The target is UPF0215 protein NEQ431 from Nanoarchaeum equitans: MKKFARFIGIDDGYFVRNVHKKTKLIGAITKHTILDGVLSREITIDGDDVSEKIIDMIKNSNHYYQIRGIILYGITFAGFNIADVELIYKNLGLPIIIVMERPPKDIFYKAIEKYKPNGIELIKKAGPIYKTKTPFGYTYYQVYGIDKDTASNIINNLAIVSKIPEPARVAHMIARGVTKGDSSKPRAGGDSNPGPAG

The starting antibody Fv (heavy-chain residues marked H:, light-chain L:, target unprefixed, each chain numbered sequentially): VH: QVQLQESGPGLVKPSETLSLTCTVSGGSISDYYVHWVRQAPGKGLEWLGVIYYSGSTDYNTPFTSRLTISVDTSKNQFSLKLSSVTAADTAVYYCARDETTKEYGSGYTWEGYFDYWGQGTLVTVSS VL: EIVLTQSPDFQSVTPKEKVTITCRASQSIGSYIHWYQQKPDQSPKLLIKYASESFSGIPSRFSGSGSGTDFTLTINSLEAEDAATYYCQQSDYWPYTFGQGTKLEIK

Structure prediction before any mutation:
Amino acid sequence: MKKFARFIGIDDGYFVRNVHKKTKLIGAITKHTILDGVLSREITIDGDDVSEKIIDMIKNSNHYYQIRGIILYGITFAGFNIADVELIYKNLGLPIIIVMERPPKDIFYKAIEKYKPNGIELIKKAGPIYKTKTPFGYTYYQVYGIDKDTASNIINNLAIVSKIPEPARVAHMIARGVTKGDSSKPRAGGDSNPGPAG
Amino acid sequence: QVQLQESGPGLVKPSETLSLTCTVSGGSISDYYVHWVRQAPGKGLEWLGVIYYSGSTDYNTPFTSRLTISVDTSKNQFSLKLSSVTAADTAVYYCARDETTKEYGSGYTWEGYFDYWGQGTLVTVSS
Amino acid sequence: EIVLTQSPDFQSVTPKEKVTITCRASQSIGSYIHWYQQKPDQSPKLLIKYASESFSGIPSRFSGSGSGTDFTLTINSLEAEDAATYYCQQSDYWPYTFGQGTKLEIK
Repeated sequence: MKKFARFIGIDDGYFVRNVHKKTKLIGAITKHTILDGVLSREITIDGDDVSEKIIDMIKNSNHYYQIRGIILYGITFAGFNIADVELIYKNLGLPIIIVMERPPKDIFYKAIEKYKPNGIELIKKAGPIYKTKTPFGYTYYQVYGIDKDTASNIINNLAIVSKIPEPARVAHMIARGVTKGDSSKPRAGGDSNPGPAG
Repeated sequence: QVQLQESGPGLVKPSETLSLTCTVSGGSISDYYVHWVRQAPGKGLEWLGVIYYSGSTDYNTPFTSRLTISVDTSKNQFSLKLSSVTAADTAVYYCARDETTKEYGSGYTWEGYFDYWGQGTLVTVSS
Repeated sequence: EIVLTQSPDFQSVTPKEKVTITCRASQSIGSYIHWYQQKPDQSPKLLIKYASESFSGIPSRFSGSGSGTDFTLTINSLEAEDAATYYCQQSDYWPYTFGQGTKLEIK
């Protein structure tokens, strides 16, 4: 991998189901690990438009011909808006790496079968889940249009503060920041827990 | 800070419907799922079920015919109804938070642990 | 359904001693096990998440280990306030299930 290759990390923003109809889709473009650009679109909560929005966002950007790969933070966006990696690859000619902190639980697949059954085929297109060791623990990933060992090297080159590569990590922070007003995840039992047991 | 509070009648007659409300404050319900867990006096913890953002549910097998969990997003409230109760349904009923995570991209992926619990409410089924 | 079997059911312990509680799953659940402490008339309190990750604000004397089917909660120097019932809980499969509990009392 070239030292200064550009990657785009993609994540969606905060939403409240049954309140919001749309949320933000954020693309964070890095030159290696340095933020070089931010792209945005809106996507439909539980919709079918994320693949088209990813394609449009990248293809119409000033960075398109410099981007060497797409790093998706998970395969689902805005609830059950599921990326079609085959469609995205066909339209952009860019390899795709899907990253996650943990492998999906059995209950995730049951939920897809129940709420978005046509999404099972889209998940299957993303292929098997691999893992790679980083200084921050194991990162789990899937690939499309790139071999797993090359993707592992890309992940390790871009994972500098967490096991999630910088493009995806920064996209997540921006997406939450612009939709919720604070990029931080709410603390689960943090420094104080007001629960009855104390 | 997120707080959960159960409320509802403490006494229910056999064959009637137990009805409880869990009110959530200090956070958005799209950031987590609320589960219901109960504990019979002197016994262990028993998971009852969960409600998804869509309003669909998963229930523990023994309760599938009697249990209804629902959500009112405008009030940040979750409700539990358990029909046809018997003395065996006497328990402390808890609502508990299971935080969502982005490990697979959507808010549908769970952390899987309960970091906040309500104080619990005892429901006694007695004739 | 995943059955979690804790051992022992009950233990009377002396302060400052090391206490070990085990939880065995009926099939592999990776590291998707969590540990709770429950004192009388209180809600459960999360101690350990994902087998070995200490929850925020939990005393360092509490630790967890294991993966797959065999998991352990350790209290390295028991304090009197640790008298409680301890539960493991799995989150890999529906329904979520709890162990039957382990009650610790002070001698």

All structures and binding outcomes here were predicted by computation, and none was measured in an assay.

## Variant 1

Carrying H:S56E+L:Y93S, the binder was predicted to bind far better than the start and became the running best. The start had no reliable docked position to compare against. L:Ser93 in CDR-L3 grazed Asp106 and Ile107, while H:Glu56 in CDR-H2 made no consistent contact. Removing the bulky tyrosine may have let CDR-L3 approach, but neither edit was tested alone.

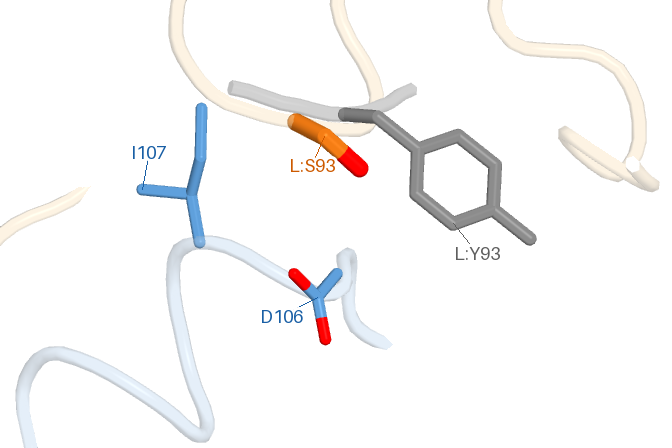
L:Y93S beside Asp106 and Ile107, with the old side chain gray, the new one orange and target residues blue. Only one of the repeated predictions is pictured each time, with dashes for its possible hydrogen bonds; the text counts only contacts that most of the models share.

## Variant 2

The mutant H:E56S+L:S31D was classified as slightly reducing predicted affinity and was dropped. L:Asp31 in CDR-L1 formed a salt bridge with Arg102, where serine had no partner. Neither residue at H:56 held a contact, and H:Ser106 lost its hydrogen bond to the Gly79 backbone. The new charge pair thus came with no net gain.

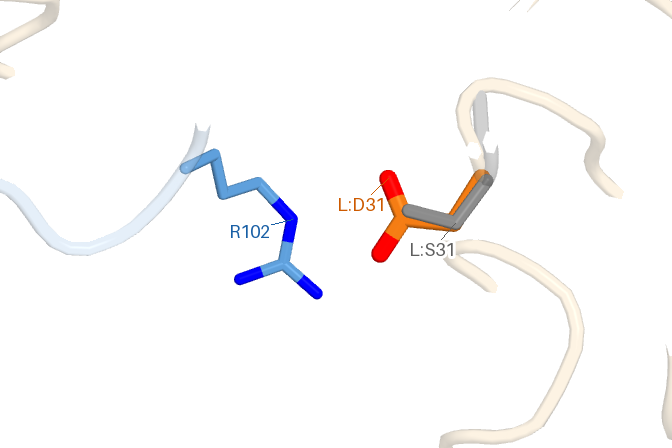
L:S31D beside Arg102.

## Variant 3

Applied to the running best, H:Y108L was predicted to be about neutral and was not kept. This CDR-H3 tyrosine had rested against Arg17, Phe80 and Tyr115. Leucine retained the two aromatic partners as the binder shifted, suggesting that a ring was not essential here.

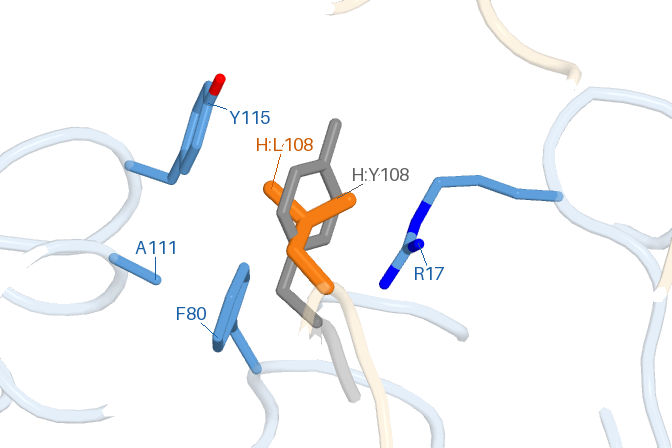
H:Y108L among Arg17, Phe80, Ala111 and Tyr115.

## Variant 4

With H:E56S+H:T109I+L:D92N evaluated, the binder was expected to bind about as strongly as the running best, which stayed. H:56 remained out of contact, and H:Ile109 grazed Phe108 as threonine had. L:Asn92 kept aspartate's hydrogen bonds to the Asp106 and Ile107 backbone and added packing against Asp106. The binder shifted, losing CDR-H3 contacts with Gln142 and Gly79.

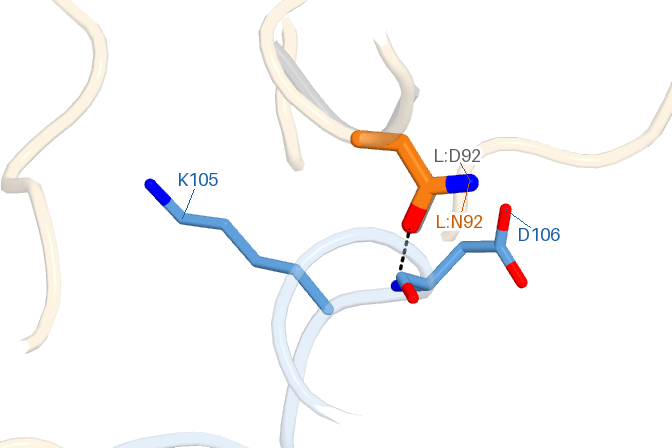
L:D92N beside Lys105 and Asp106.

## Variant 5

Carrying H:T100E+H:T109I+L:D92N, the binder was predicted to bind slightly better and became the running best. H:Ile109 now packed against Phe108, a suitable partner for a hydrophobic side chain. L:Asn92 preserved its hydrogen bonds while removing a negative charge near Asp106. H:Glu100 only brushed Lys185, giving up threonine's backbone hydrogen bond to it. The isoleucine and asparagine had also appeared in neutral variant 4, so any benefit from them seemed to depend on context.

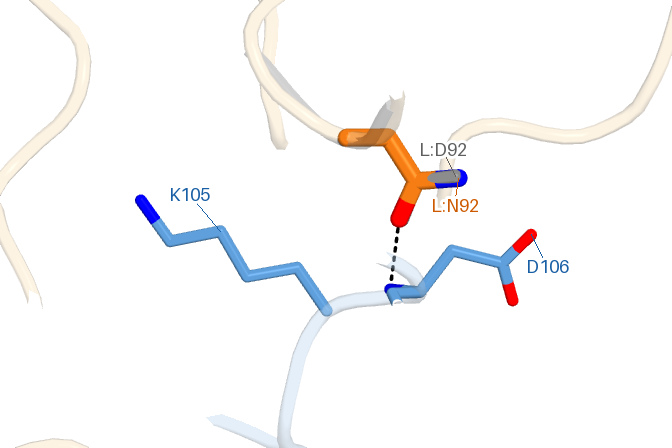
L:D92N with Lys105 and Asp106.

## Variant 6

The mutant H:S30V+H:Y104L was classified as reducing predicted affinity and was discarded. H:Tyr104 in CDR-H3 had nestled among Gly74, Ile75, Met100, Pro104, Phe108 and Gln142, hydrogen bonding to Gln142 and, through its backbone, to Ile75 and Thr76. Leucine instead met Tyr73 and Glu101 in a shifted pose. H:Val30 in CDR-H1 packed against Val16, which serine had only grazed. Losing the tyrosine's network was the likelier cause, though the edits were not separated.

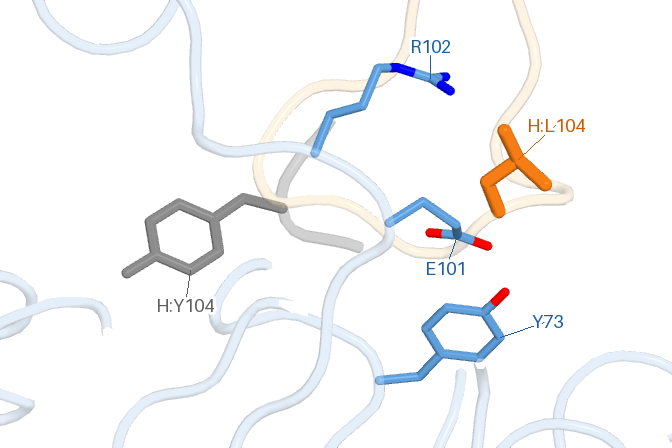
H:Y104L near Tyr73, Glu101 and Arg102, with the old binder overlaid on the new pose.

## Variant 7

Applied to the running best, H:S54T was predicted to be roughly neutral and was left out. This CDR-H2 position traded a glancing contact with Asn18 for packing against Arg17. Elsewhere, new contacts with Ala188 may have offset the loss of L:Glu53's salt bridge to Arg102.

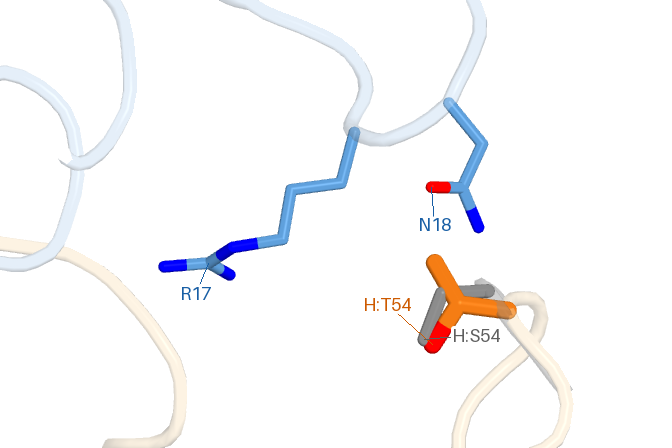
H:S54T beside Arg17 and Asn18.

## Variant 8

On evaluation, H:V50Y+H:E56D+H:Y108W gave weaker predicted binding than the running best and was dropped. All three positions gained contacts: H:Tyr50 brushed Tyr115, H:Asp56 bonded to Lys114 and Tyr115, and H:Trp108 added Gly79 and Tyr115. However, the binder shifted, losing hydrogen bonds to Thr76 and the Asp106 backbone. The two larger aromatics may together have displaced the loops.

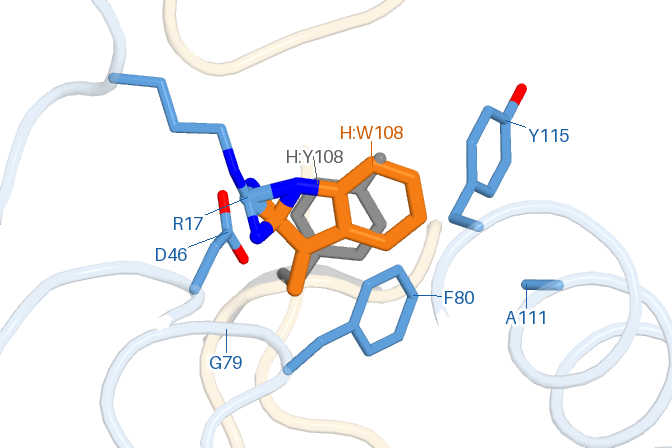
H:Y108W among Arg17, Gly79, Phe80 and Tyr115.

## Variant 9

Carrying H:Y108W alone, the binder was modelled to bind much like the running best, which was retained. Tryptophan kept Phe80, left Arg17 and reached Gly79, Phe108 and Ala111. Meanwhile H:Tyr104 lost contacts with Ile75, Thr76 and Met100, perhaps cancelling the larger ring's extra packing.

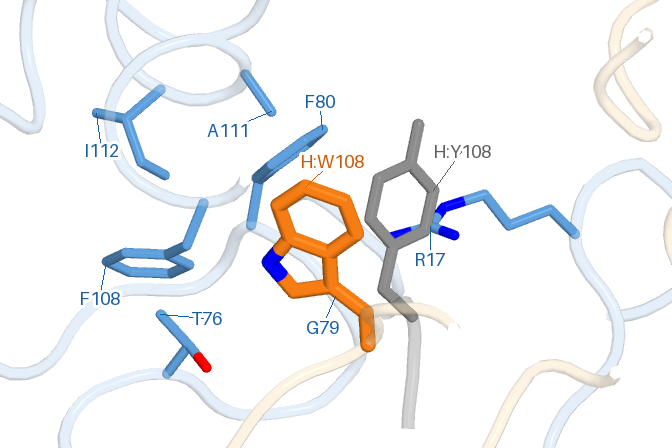
H:Y108W among Arg17, Gly79, Phe80, Phe108 and Ala111.

## Variant 10

The mutant H:Y108W+H:W110F was classified as about neutral for predicted affinity and was not adopted. H:Trp108 kept Phe80 and exchanged Arg17 for Ala111 and Tyr115. H:Phe110 in CDR-H3 lost tryptophan's packing against Ile107 but kept the backbone hydrogen bond to Lys105, so the smaller ring appeared tolerable.

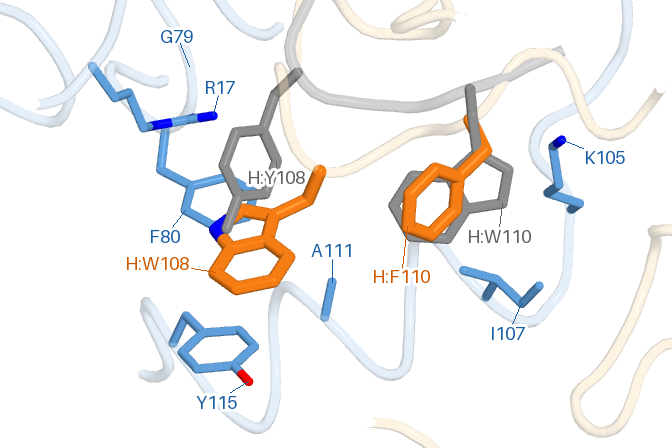
H:Y108W+H:W110F with Phe80, Lys105, Ile107, Ala111 and Tyr115.

## Variant 11

Applied together, H:E56D+H:E100T+H:W110F were predicted to benefit binding, giving a new running best. The shorter H:Asp56 hydrogen bonded to Tyr115, which glutamate had only grazed. The restored H:Thr100 made no lasting contact, and H:Phe110 again kept Lys105 while releasing Ile107. As the pose shifted, H:Gly105 gained a backbone hydrogen bond to Thr76 and H:Tyr104 lost several contacts. The aspartate may have helped, although it had also been present in variant 8.

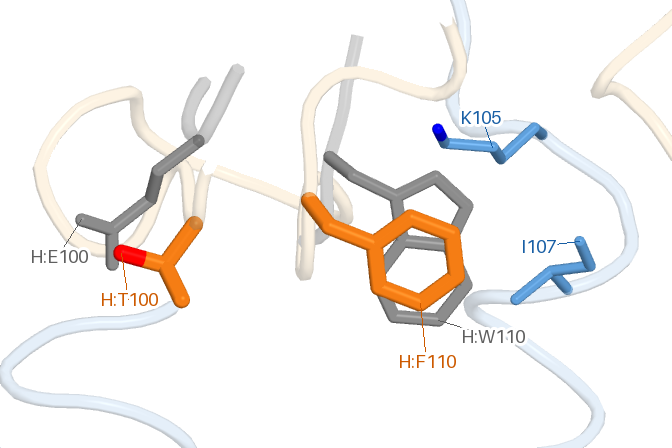
H:W110F+H:E100T with Lys105 and Ile107.

## Variant 12

Evaluated with H:D56S+H:T101V+H:F110W, the binder was predicted to bind far more weakly than the running best and was discarded. H:Ser56 still hydrogen bonded to Tyr115, H:Val101 gained Pro186 and Ser192, and H:Trp110 added Ile107, Phe108, Ala111 and Pro194. These contacts belonged to a different docking arrangement and did not explain the drop.

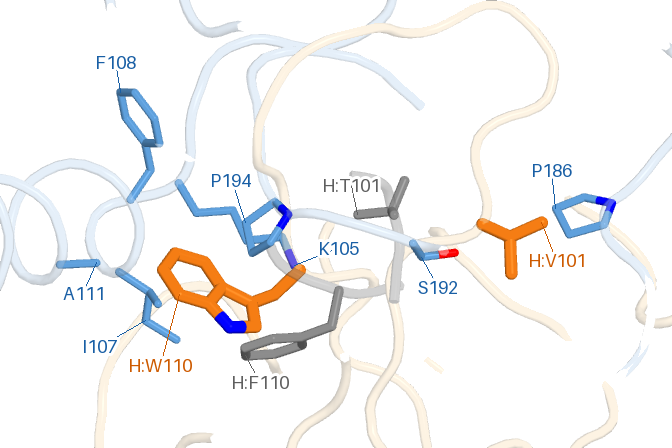
H:F110W+H:T101V with Lys105, Ile107, Phe108, Pro186 and Ser192.

## Variant 13

Carrying H:Y108W on this newer background, the binder was expected to bind about like the running best, which stayed. Neither tyrosine nor tryptophan now held a consistent contact, in keeping with this position's earlier tolerance.

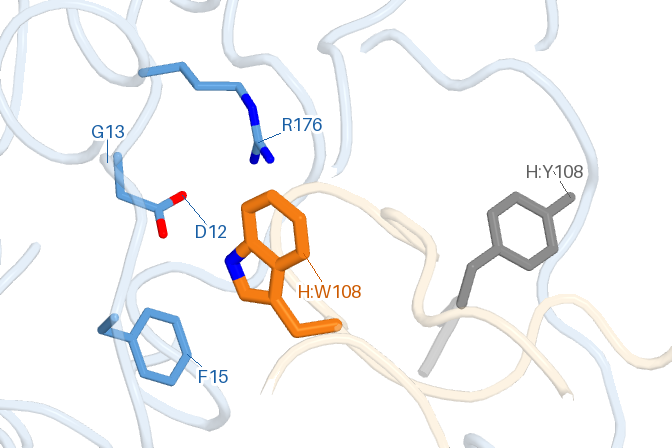
H:Y108W near Asp12, Gly13, Phe15 and Arg176, with the old binder overlaid on the new pose.

## Variant 14

The mutant H:D56S+H:T100V+H:F110W was classified as reducing predicted affinity and was dropped. H:Ser56 lost the Tyr115 hydrogen bond, H:100 stayed out of contact, and H:Trp110 regained Ile107. The binder shifted, and H:Gly105 lost its bond to Thr76. Variant 12 shared H:D56S+H:F110W, casting suspicion on that pair without singling out either edit.

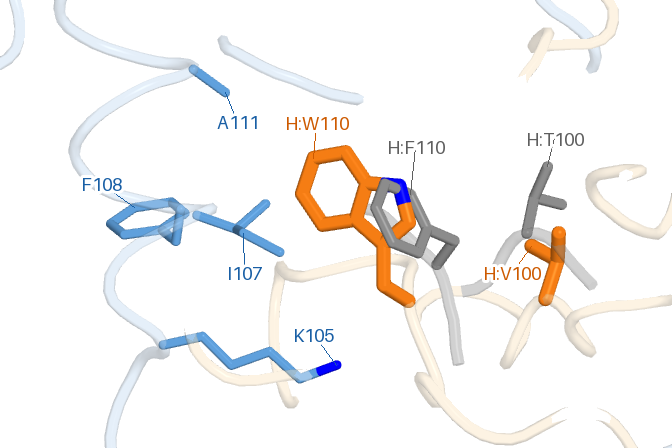
H:F110W+H:T100V with Lys105, Ile107, Phe108 and Ala111.

## The resulting design

The overall best was variant 11, predicted to bind far better than the start and differing from it by H:S56D+H:T109I+H:W110F+L:D92N+L:Y93S.

Its sequence: VH: QVQLQESGPGLVKPSETLSLTCTVSGGSISDYYVHWVRQAPGKGLEWLGVIYYSGDTDYNTPFTSRLTISVDTSKNQFSLKLSSVTAADTAVYYCARDETTKEYGSGYIFEGYFDYWGQGTLVTVSS VL: EIVLTQSPDFQSVTPKEKVTITCRASQSIGSYIHWYQQKPDQSPKLLIKYASESFSGIPSRFSGSGSGTDFTLTINSLEAEDAATYYCQQSNSWPYTFGQGTKLEIK

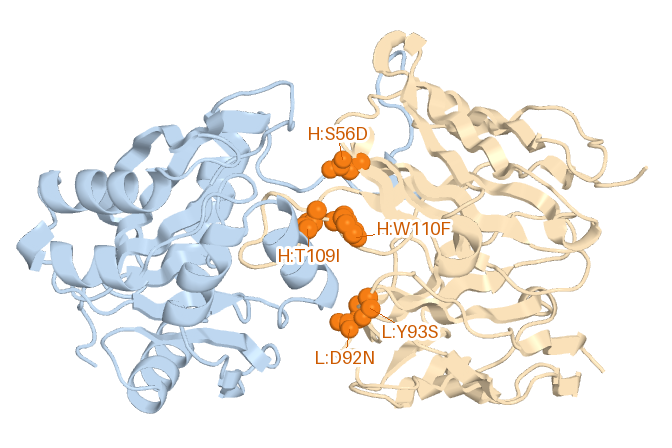
The whole final complex, with the target pale blue, the binder pale orange and side chains that differ from the start as orange spheres.

The predictions favored a binder built around the target's stretch from Arg102 to Phe108. L:Tyr32 and L:Tyr50 lay against Arg102, L:Trp94 and L:Tyr96 covered Ile107, and hydrophobic H:Ile109 met Phe108. The backbones of L:Asn92, H:Phe110 and H:Glu111 supplied hydrogen bonds along Lys105 to Ile107, while H:Gly105 held Thr76. Acidic side chains provided the surrounding links: L:Glu53 to Arg102, H:Glu111 to Lys185, H:Asp31 to Tyr14 and H:Asp56 to Tyr115.

Among edited positions, the favored combination was a small residue at L:93, a neutral amide at L:92, a short acid at H:56, isoleucine at H:109 and phenylalanine at H:110, though none was tested alone. H:108 accepted leucine, tyrosine or tryptophan. The predictions disfavored combinations that replaced H:Tyr104 with leucine, enlarged H:50 and H:108 together, or paired H:Ser56 with H:Trp110. Extra contacts at an edited residue often brought no predicted gain when the rest of the interface moved.